Nanobody variants against an SRPBCC domain-containing protein

The target is an SRPBCC domain-containing protein from a Myxococcales bacterium.

Target sequence: MEFAASTTISAHPDKVWEVLTDTERYPEWDPYCEKIEGQVALGNKIKAFSRLAPGRGFKVKVVELDSARRMTWRGGAPLGLFRGVRTFTLEHTADGTTAFTLREVFSGPMLKLVAKSLPDMSEAFEAFAAGLKQRCEGAA

Starting nanobody, numbered sequentially rather than by an antibody scheme: DVQLVESGGGLVQPGGSLRLSCAASESGFITFLEAWYRQGPGEQRELVAVISILGDTKYADSVKGRFTISRDNAKNMVYLLMSNLRPEDTAVYYCNRSDDTPWGQGTQVTVSS

Predicted complex (target, then binder):
């Protein structure tokens, strides 16, 4: 099971990366983010609170952090019963913009049970991409 | 982090019943899955029963029809009702709900003739 959104951002990947790794400011531009507790660093655990699941935090671990190129968050249940892997990918384009992709893949033997409770995240992912674009392209 | 405390284990004869409880230190923190696991002597930890946030359940084949997982969201509790216990059910039982949550001490269940 996969959700994805992509957009082209008129900003250098370094700028996009600064916004993506500043988890304290996510609620200012991602309309589905209530807050994120913790800081992005390789191996760190962070807790993401989404408006799709009000008042409930989901713990994820930062398992990949390649500056200005790629970041990966992984969460799930023990023993691989359920896993969510969220990847943020930046590619510097020939015209000086950034191709941004957000993708999440859900897997594991209990996916069918979990899938009944998963919201359709397509709107939230499109809103994330649009919000990131607006934030990075803004004068401030 | 959330701390998980299992209780309700003990020594029972074959055919007996026990009810295990799982308390979590943090209220209002609910994941998509909550589950019971067990680890027998010299064995790897294995899944016993799963309950989703919507209340759907799945069981290991070895316990189907004998064990029932349930939850009480108001008390932030998960339970495992075990009936018709067999010697092969002897294990330390653990609850867990997240890959990054430390395992608790577990609760010992011993089924002995």
């Amino acid at each position: 099971m996969e959700f994805a959104a992509s957009t082209t951002i008129s900003a250098h990947p370094d700028k996009v990366w600064e916004v993506l790794t500043d988890t304290e400011r996510y609620p200012e531009w991602d309309p589905y983010c209530e807050k994120i507790e913790g800081q992005v660093a390789l191996g760190n655990k962070i807790k993401a609170f989404s408006r799709l699941a009000p008042g409930r935090g989901f713990k994820v671990k930062v398992v990949e952090l390649d500056s200005a190129r790629r970041m990966t968050w992984r969460g799930g249940a023990p023993l691989g019963l359920f896993r969510g892997v969220r990847t943020f990918t930046l590619e510097h384009t020939a015209d000086g913009t950034t191709a941004f992709t957000l993708r999440e893949v859900f897997s594991g033997p209990m996916l069918k049970l979990v899938a009944k409770s998963l919201p359709d995240m397509s709107e939230a992912f499109e809103a994330f991409a649009a919000g990131l674009k607006q934030r990075c392209e803004g004068a401030a | 982090d959330v701390q998980l405390v299992e209780s309700g284990g003990g020594l029972v004869q074959p055919g007996g019943s026990l009810r295990l409880s799982c308390a979590a230190s943090e209220s209002g923190f609910i994941t998509f899955l909550e589950a019971w696991y067990r680890q027998g002597p010299g064995e790897q930890r294995e899944l016993v029963a799963v309950i989703s946030i919507l209340g759907d359940t799945k069981y290991a084949d070895s316990v189907k029809g004998r064990f029932t997982i349930s939850r009480d969201n108001a008390k932030n509790m998960v339970y495992l009702l075990m009936s018709n216990l067999r010697p092969e059910d002897t294990a330390v039982y653990y609850c867990n709900r997240s890959d990054d949550t430390p395992w608790g001490q577990g609760t010992q269940v011993t089924v002995s003739s």

Every structure here is computed and every binding outcome is a prediction drawn from it, not a measurement.

Variant 1. Predicted affinity for G28A with F32Y, both in the binder's CDR1: essentially unaltered. G28 only grazes target G55 and R56, and alanine finds no lasting contact. Y32 lies against target F58, V114, S117 and L118 just as phenylalanine does, so the ring seems to do the work with or without a hydroxyl. The starting design remains the current lead.

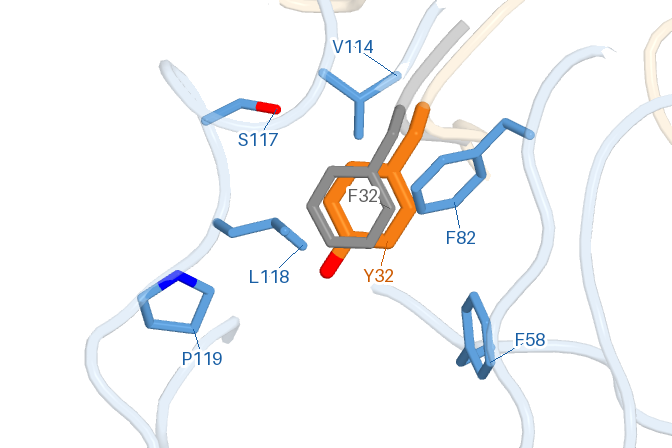
F32Y near target F58, V114, S117 and L118, with the old side chain gray, the new one orange and target residues blue. These views use one predicted model apiece and draw its polar contacts as dashes; the text goes by what most predictions agree on, which may be fewer bonds.

Variant 2. The binder with L54F in CDR2 and D99L in CDR3 is predicted to be comparable to the current lead. F54 covers target K116 and S117 as leucine does. L99 keeps the backbone hydrogen bond to target G76 and adds packing on R74, G76 and A77, while binder D100 gains a salt bridge to target R74. The added contacts bring no clear benefit, and neither edit is kept.

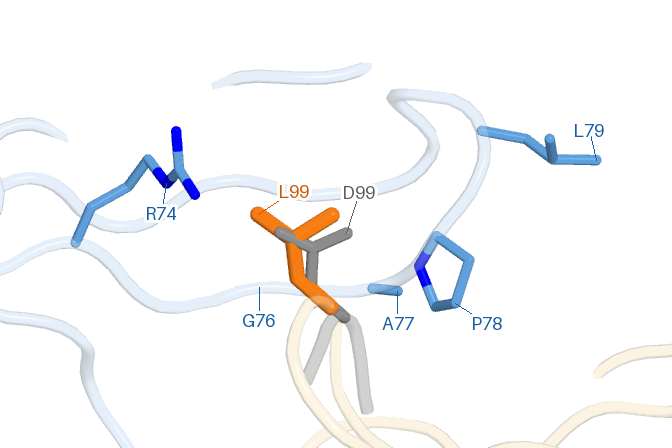
D99L beside target R74, G76 and A77.

Variant 3. D56K, in CDR2, brings no real change from the current lead in modelled binding. Lysine gives up the salt bridge to target K116 and most of the contact with L113. Elsewhere, binder I30 gains contacts with target A53, R56 and G57. Either these compensate or the salt bridge is worth little, and the edit is dropped.

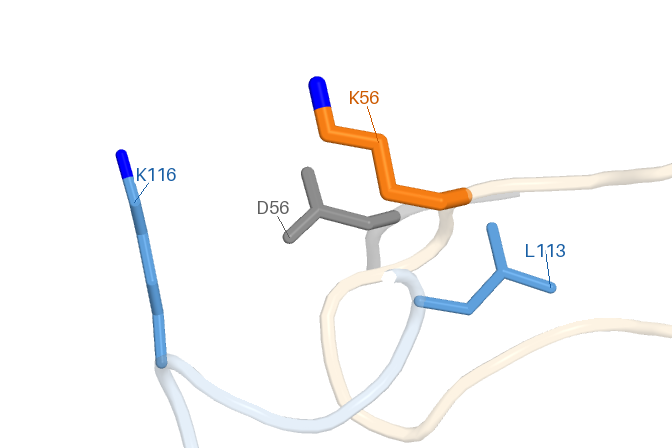
D56K near target L113 and K116.

Variant 4. Computed for E26K, in CDR1: about the same binding to the target. The salt bridge to target K47 disappears and K26 finds no steady partner, while binder I30 settles against target R56. This charge pair appears dispensable, perhaps because water competes for it. The current lead stands.

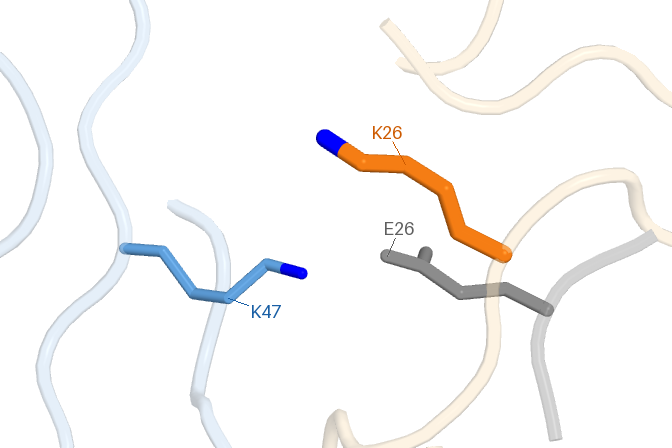
E26K near target K47.

Variant 5. Per the model, S52K in CDR2 severely impairs recognition of the target. Serine rests against L113 on a target helix, but with lysine the complex cannot be modelled reliably, so there are no new contacts to read. A plausible cause is the cost of pressing a charge into a nonpolar surface. S52 stays.

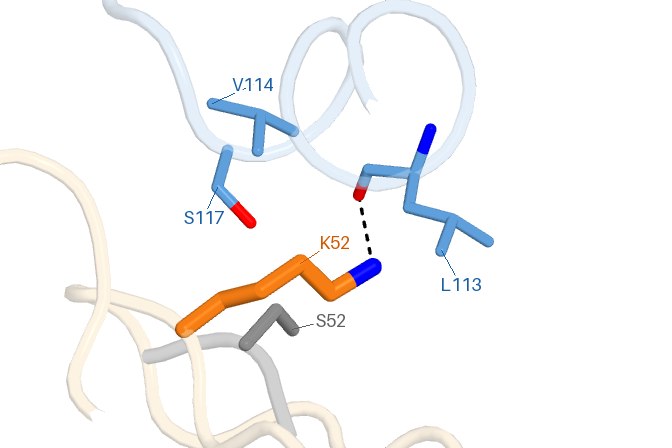
S52K beside target L113, V114 and S117.

Variant 6. Predicted affinity for L33H, in CDR1: compromised. Leucine nestles among target A77, F82, M110 and V114, and the histidine variant yields no dependable binding geometry. A polar ring probably suits this oily patch less well than an aliphatic side chain. The edit is discarded.

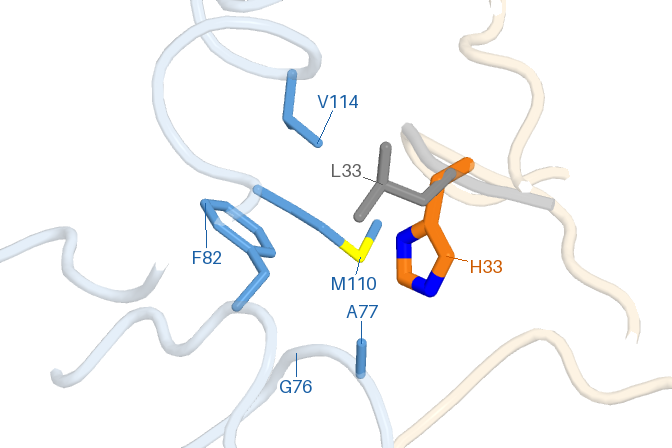
L33H among target A77, F82, M110 and V114.

Variant 7. The binder with D100N, in CDR3, is predicted to bind more strongly than the current lead. Asparagine keeps the backbone hydrogen bond to target K45 and the packing on K45 and K59. It adds contact with target V60 and hydrogen bonds to the backbone of K59 and R74, while binder I30 meets target R56. A neutral amide may fit better here because it can donate hydrogen bonds and is cheaper to bury than a carboxylate. This variant becomes the current lead.

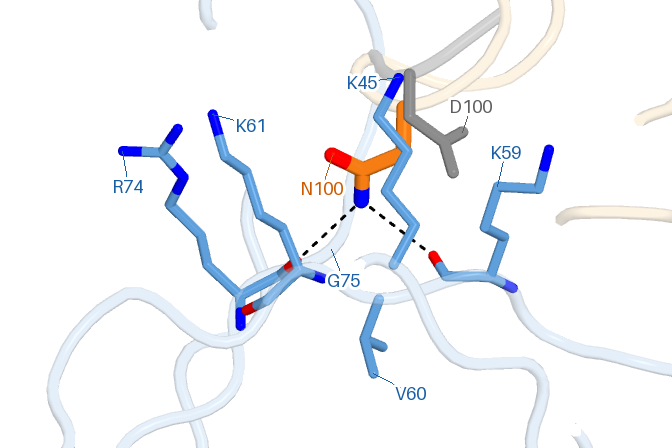
D100N among target K45, K59, V60 and R74.

Variant 8. N96W, in CDR3, is a large predicted regression from the current lead. Asparagine sits against P78 in a target loop, and with tryptophan no trustworthy complex emerges. The bulky indole may simply lack room there. N96 is retained.

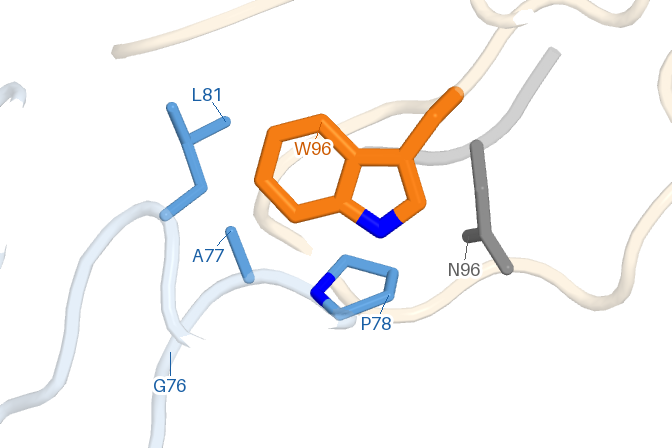
N96W next to target A77, P78 and L81.

Variant 9. Computed for G28L with D56T: little change in binding. L28 makes the backbone hydrogen bond to target G57 that glycine makes in the current lead. T56 still touches target L113 but cannot form the salt bridge to K116. Binder I30 gains contacts with target A53 and G57, binder L33 meets target F82, and binder E26 parts from target K47. Gains and losses may cancel, and neither edit is carried forward.

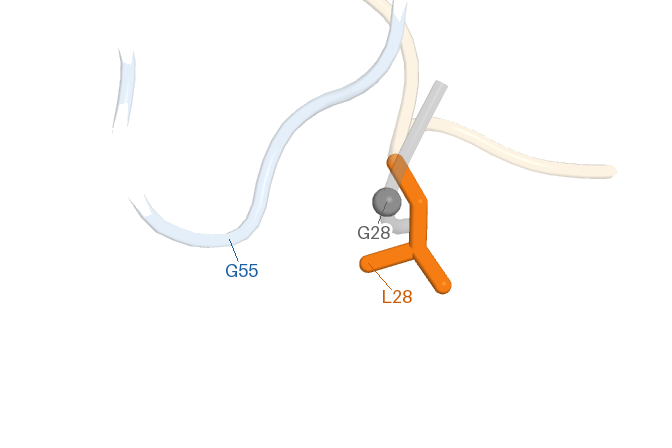
G28L near target G55.

Variant 10. Per the model, S52F with L54G, both in CDR2, probably leaves recognition of the target intact. F52 spreads over target M110, L113 and V114, whereas G54 gives up K116 and only brushes S117. Binder K58 gains contact with target L113 as binder D56 loses it, and binder L33 leaves target V114. Position 52 can thus hold a large nonpolar ring, at least alongside G54, which points to charge rather than size as the trouble with lysine. The current lead is unchanged.

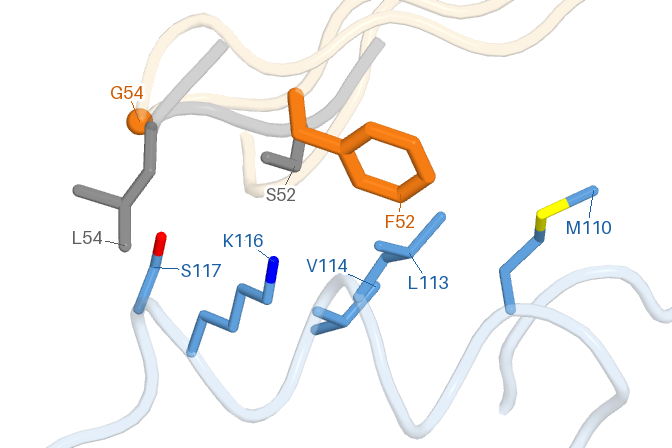
S52F and L54G along target M110, L113, V114, K116 and S117.

Variant 11. Predicted affinity for D56S: about the same. Serine keeps the contact with target L113 without the salt bridge to K116. In CDR3, binder S98 gains packing on target G76 and A77, while binder N100 loses packing on target K59 and V60. Every replacement of D56 so far is tolerated, suggesting that its charge matters little. The edit is not kept.

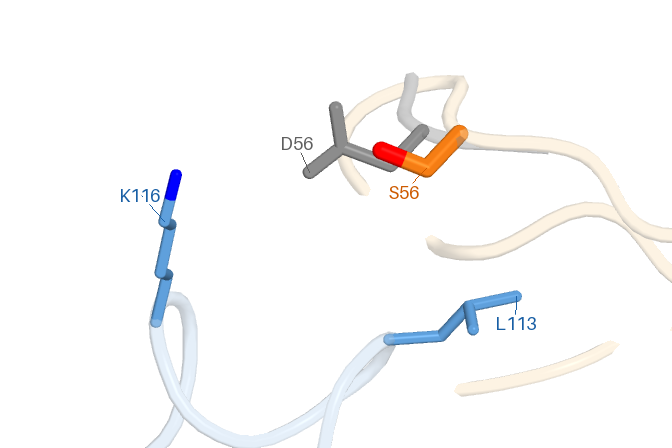
D56S near target L113 and K116.

Variant 12. The binder with G28K and L33E, both in CDR1, is predicted to be far weaker than the current lead. In the lead, G28 hydrogen bonds to the backbone of target G57 and L33 rests on target M110 and V114, but the variant has no reliable modelled arrangement. A carboxylate on that nonpolar patch is the likelier culprit, given the result with histidine, although the two edits are not separated. Both are discarded.

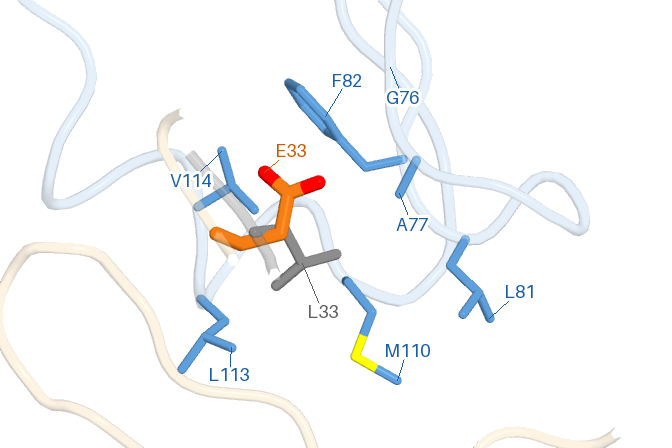
L33E among target F82, M110, L113 and V114.

Variant 13. D99E, in CDR3, is a predicted improvement on the current lead. Aspartate lies against target G76 and A77, with a backbone hydrogen bond to G76. Glutamate keeps that bond, packs on target G75 and G76, and forms salt bridges to R74 and R83. The extra methylene seems to carry the charge within reach of the arginines, an attraction that leucine in variant 2 cannot offer. This variant is now the current lead.

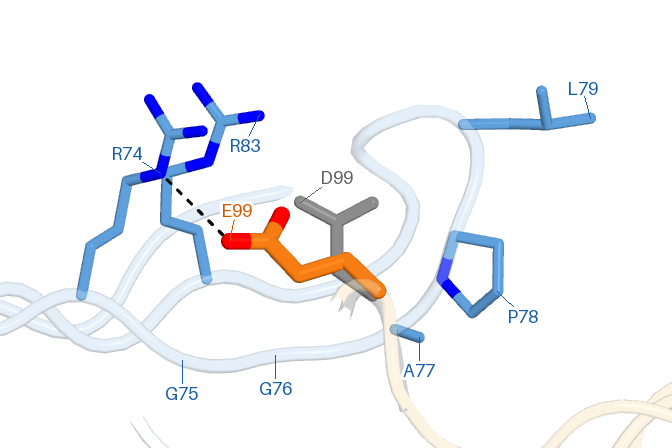
D99E with target R74, G75, G76 and R83.

Variant 14. Computed for S98M, in CDR3: weaker binding to the target. Serine lightly touches target K59, G76, A77 and P78, whereas methionine leans on K59 alone. Binder E99 trades target G75 for A77, binder F32 trades target S117 for F82, and binder N100 loses target V60. The longer side chain may unsettle the loop, though these small shifts do not clearly explain the loss. S98 stays.

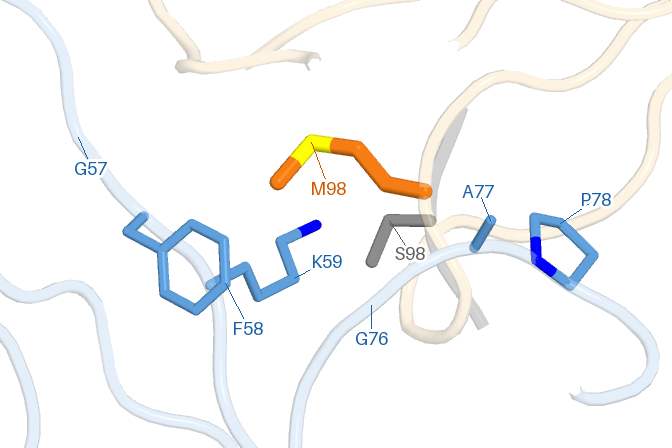
S98M between target K59, G76, A77 and P78.

Variant 15. Per the model, N100Q probably leaves recognition of the target much as it is. Glutamine keeps the backbone hydrogen bond to target K45 and extends its packing to K61, but loses the hydrogen bonds with K59 and R74. Binder E99 also loses target G75 and its salt bridge to R83. Having a neutral amide at 100 may therefore matter more than those particular bonds. N100 is retained.

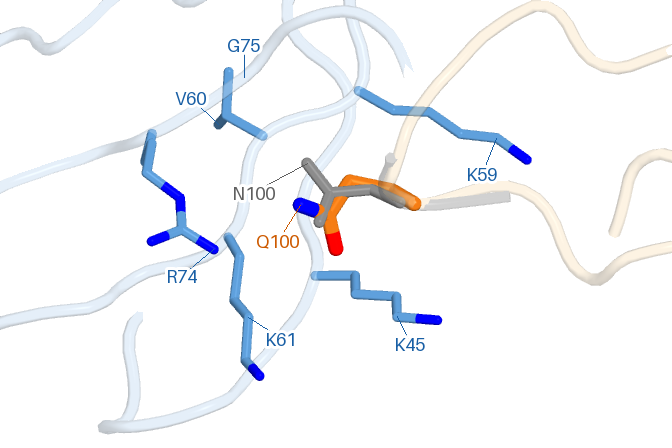
N100Q among target K45, K59, V60 and K61.

Variant 16. Predicted affinity for G28N, in CDR1: essentially unaltered. Glycine skims target G55, R56 and G57 in the current lead. Asparagine makes a backbone hydrogen bond to target G57, but its side chain finds no steady partner. The edit is not adopted here.

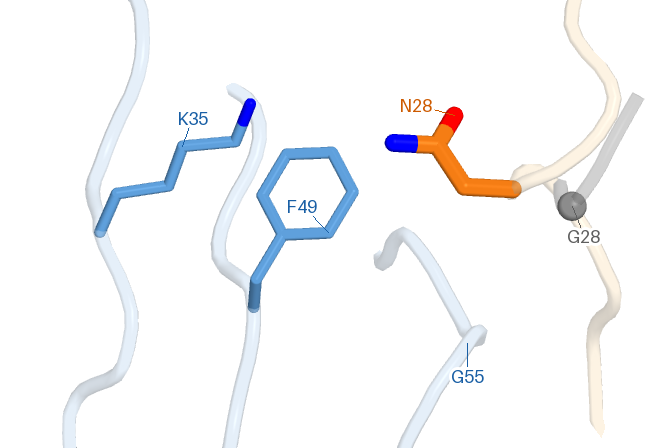
G28N near target F49 and G55.

Variant 17. The binder with G28N and F29D, both in CDR1, is predicted to be stronger than the current lead. D29 exchanges phenylalanine's packing on target K59 for a salt bridge to K47 and a backbone hydrogen bond to R56. N28 bonds to the backbone of target G57 and now also hydrogen bonds to K47, while binder F32 gains target F82. Since G28N alone changes little, F29D appears to make the difference, possibly in concert with N28. An acid plausibly suits this basic surface better than a ring. Both edits are kept.

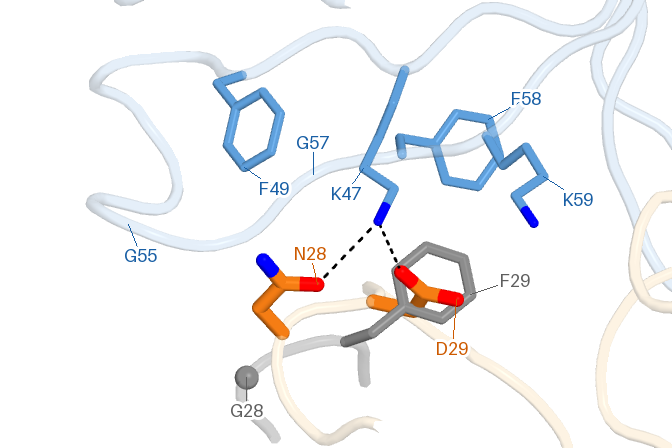
G28N and F29D beside target K47, G57 and K59.

The best design overall is variant 17, which carries G28N, F29D, D99E and D100N. It is predicted to bind far better than the starting nanobody, and its interface is modelled with confidence.

Final sequence: DVQLVESGGGLVQPGGSLRLSCAASESNDITFLEAWYRQGPGEQRELVAVISILGDTKYADSVKGRFTISRDNAKNMVYLLMSNLRPEDTAVYYCNRSENTPWGQGTQVTVSS

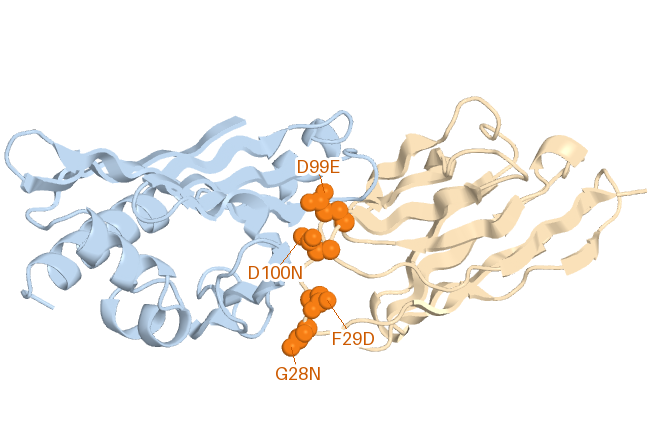
The whole final complex, with the target pale blue, the binder pale orange and the side chains that differ from the start as orange spheres.

On the target's nonpolar surface, the predictions favor an aromatic ring at binder position 32, against target F58, F82, V114 and L118, and leucine at 33, against target M110 and V114. Binder Y37, L47 and W103 cover the target loop bearing P78, L79 and L81, and binder I30 lies along target R56 to F58, although none of these is tested by an edit.

On the target's basic surface, the predictions favor well-placed acids and amides. Binder D29, with N28 beside it, engages target K47, binder E99 reaches target R74, and a neutral amide at 100 fits against target K45 and K59. Not every salt bridge counts, as those from binder E26 and D56 can go with little predicted cost.

The predictions disfavor polar or charged replacements at binder position 33, lysine at 52, and bulky side chains such as tryptophan at 96 or methionine at 98.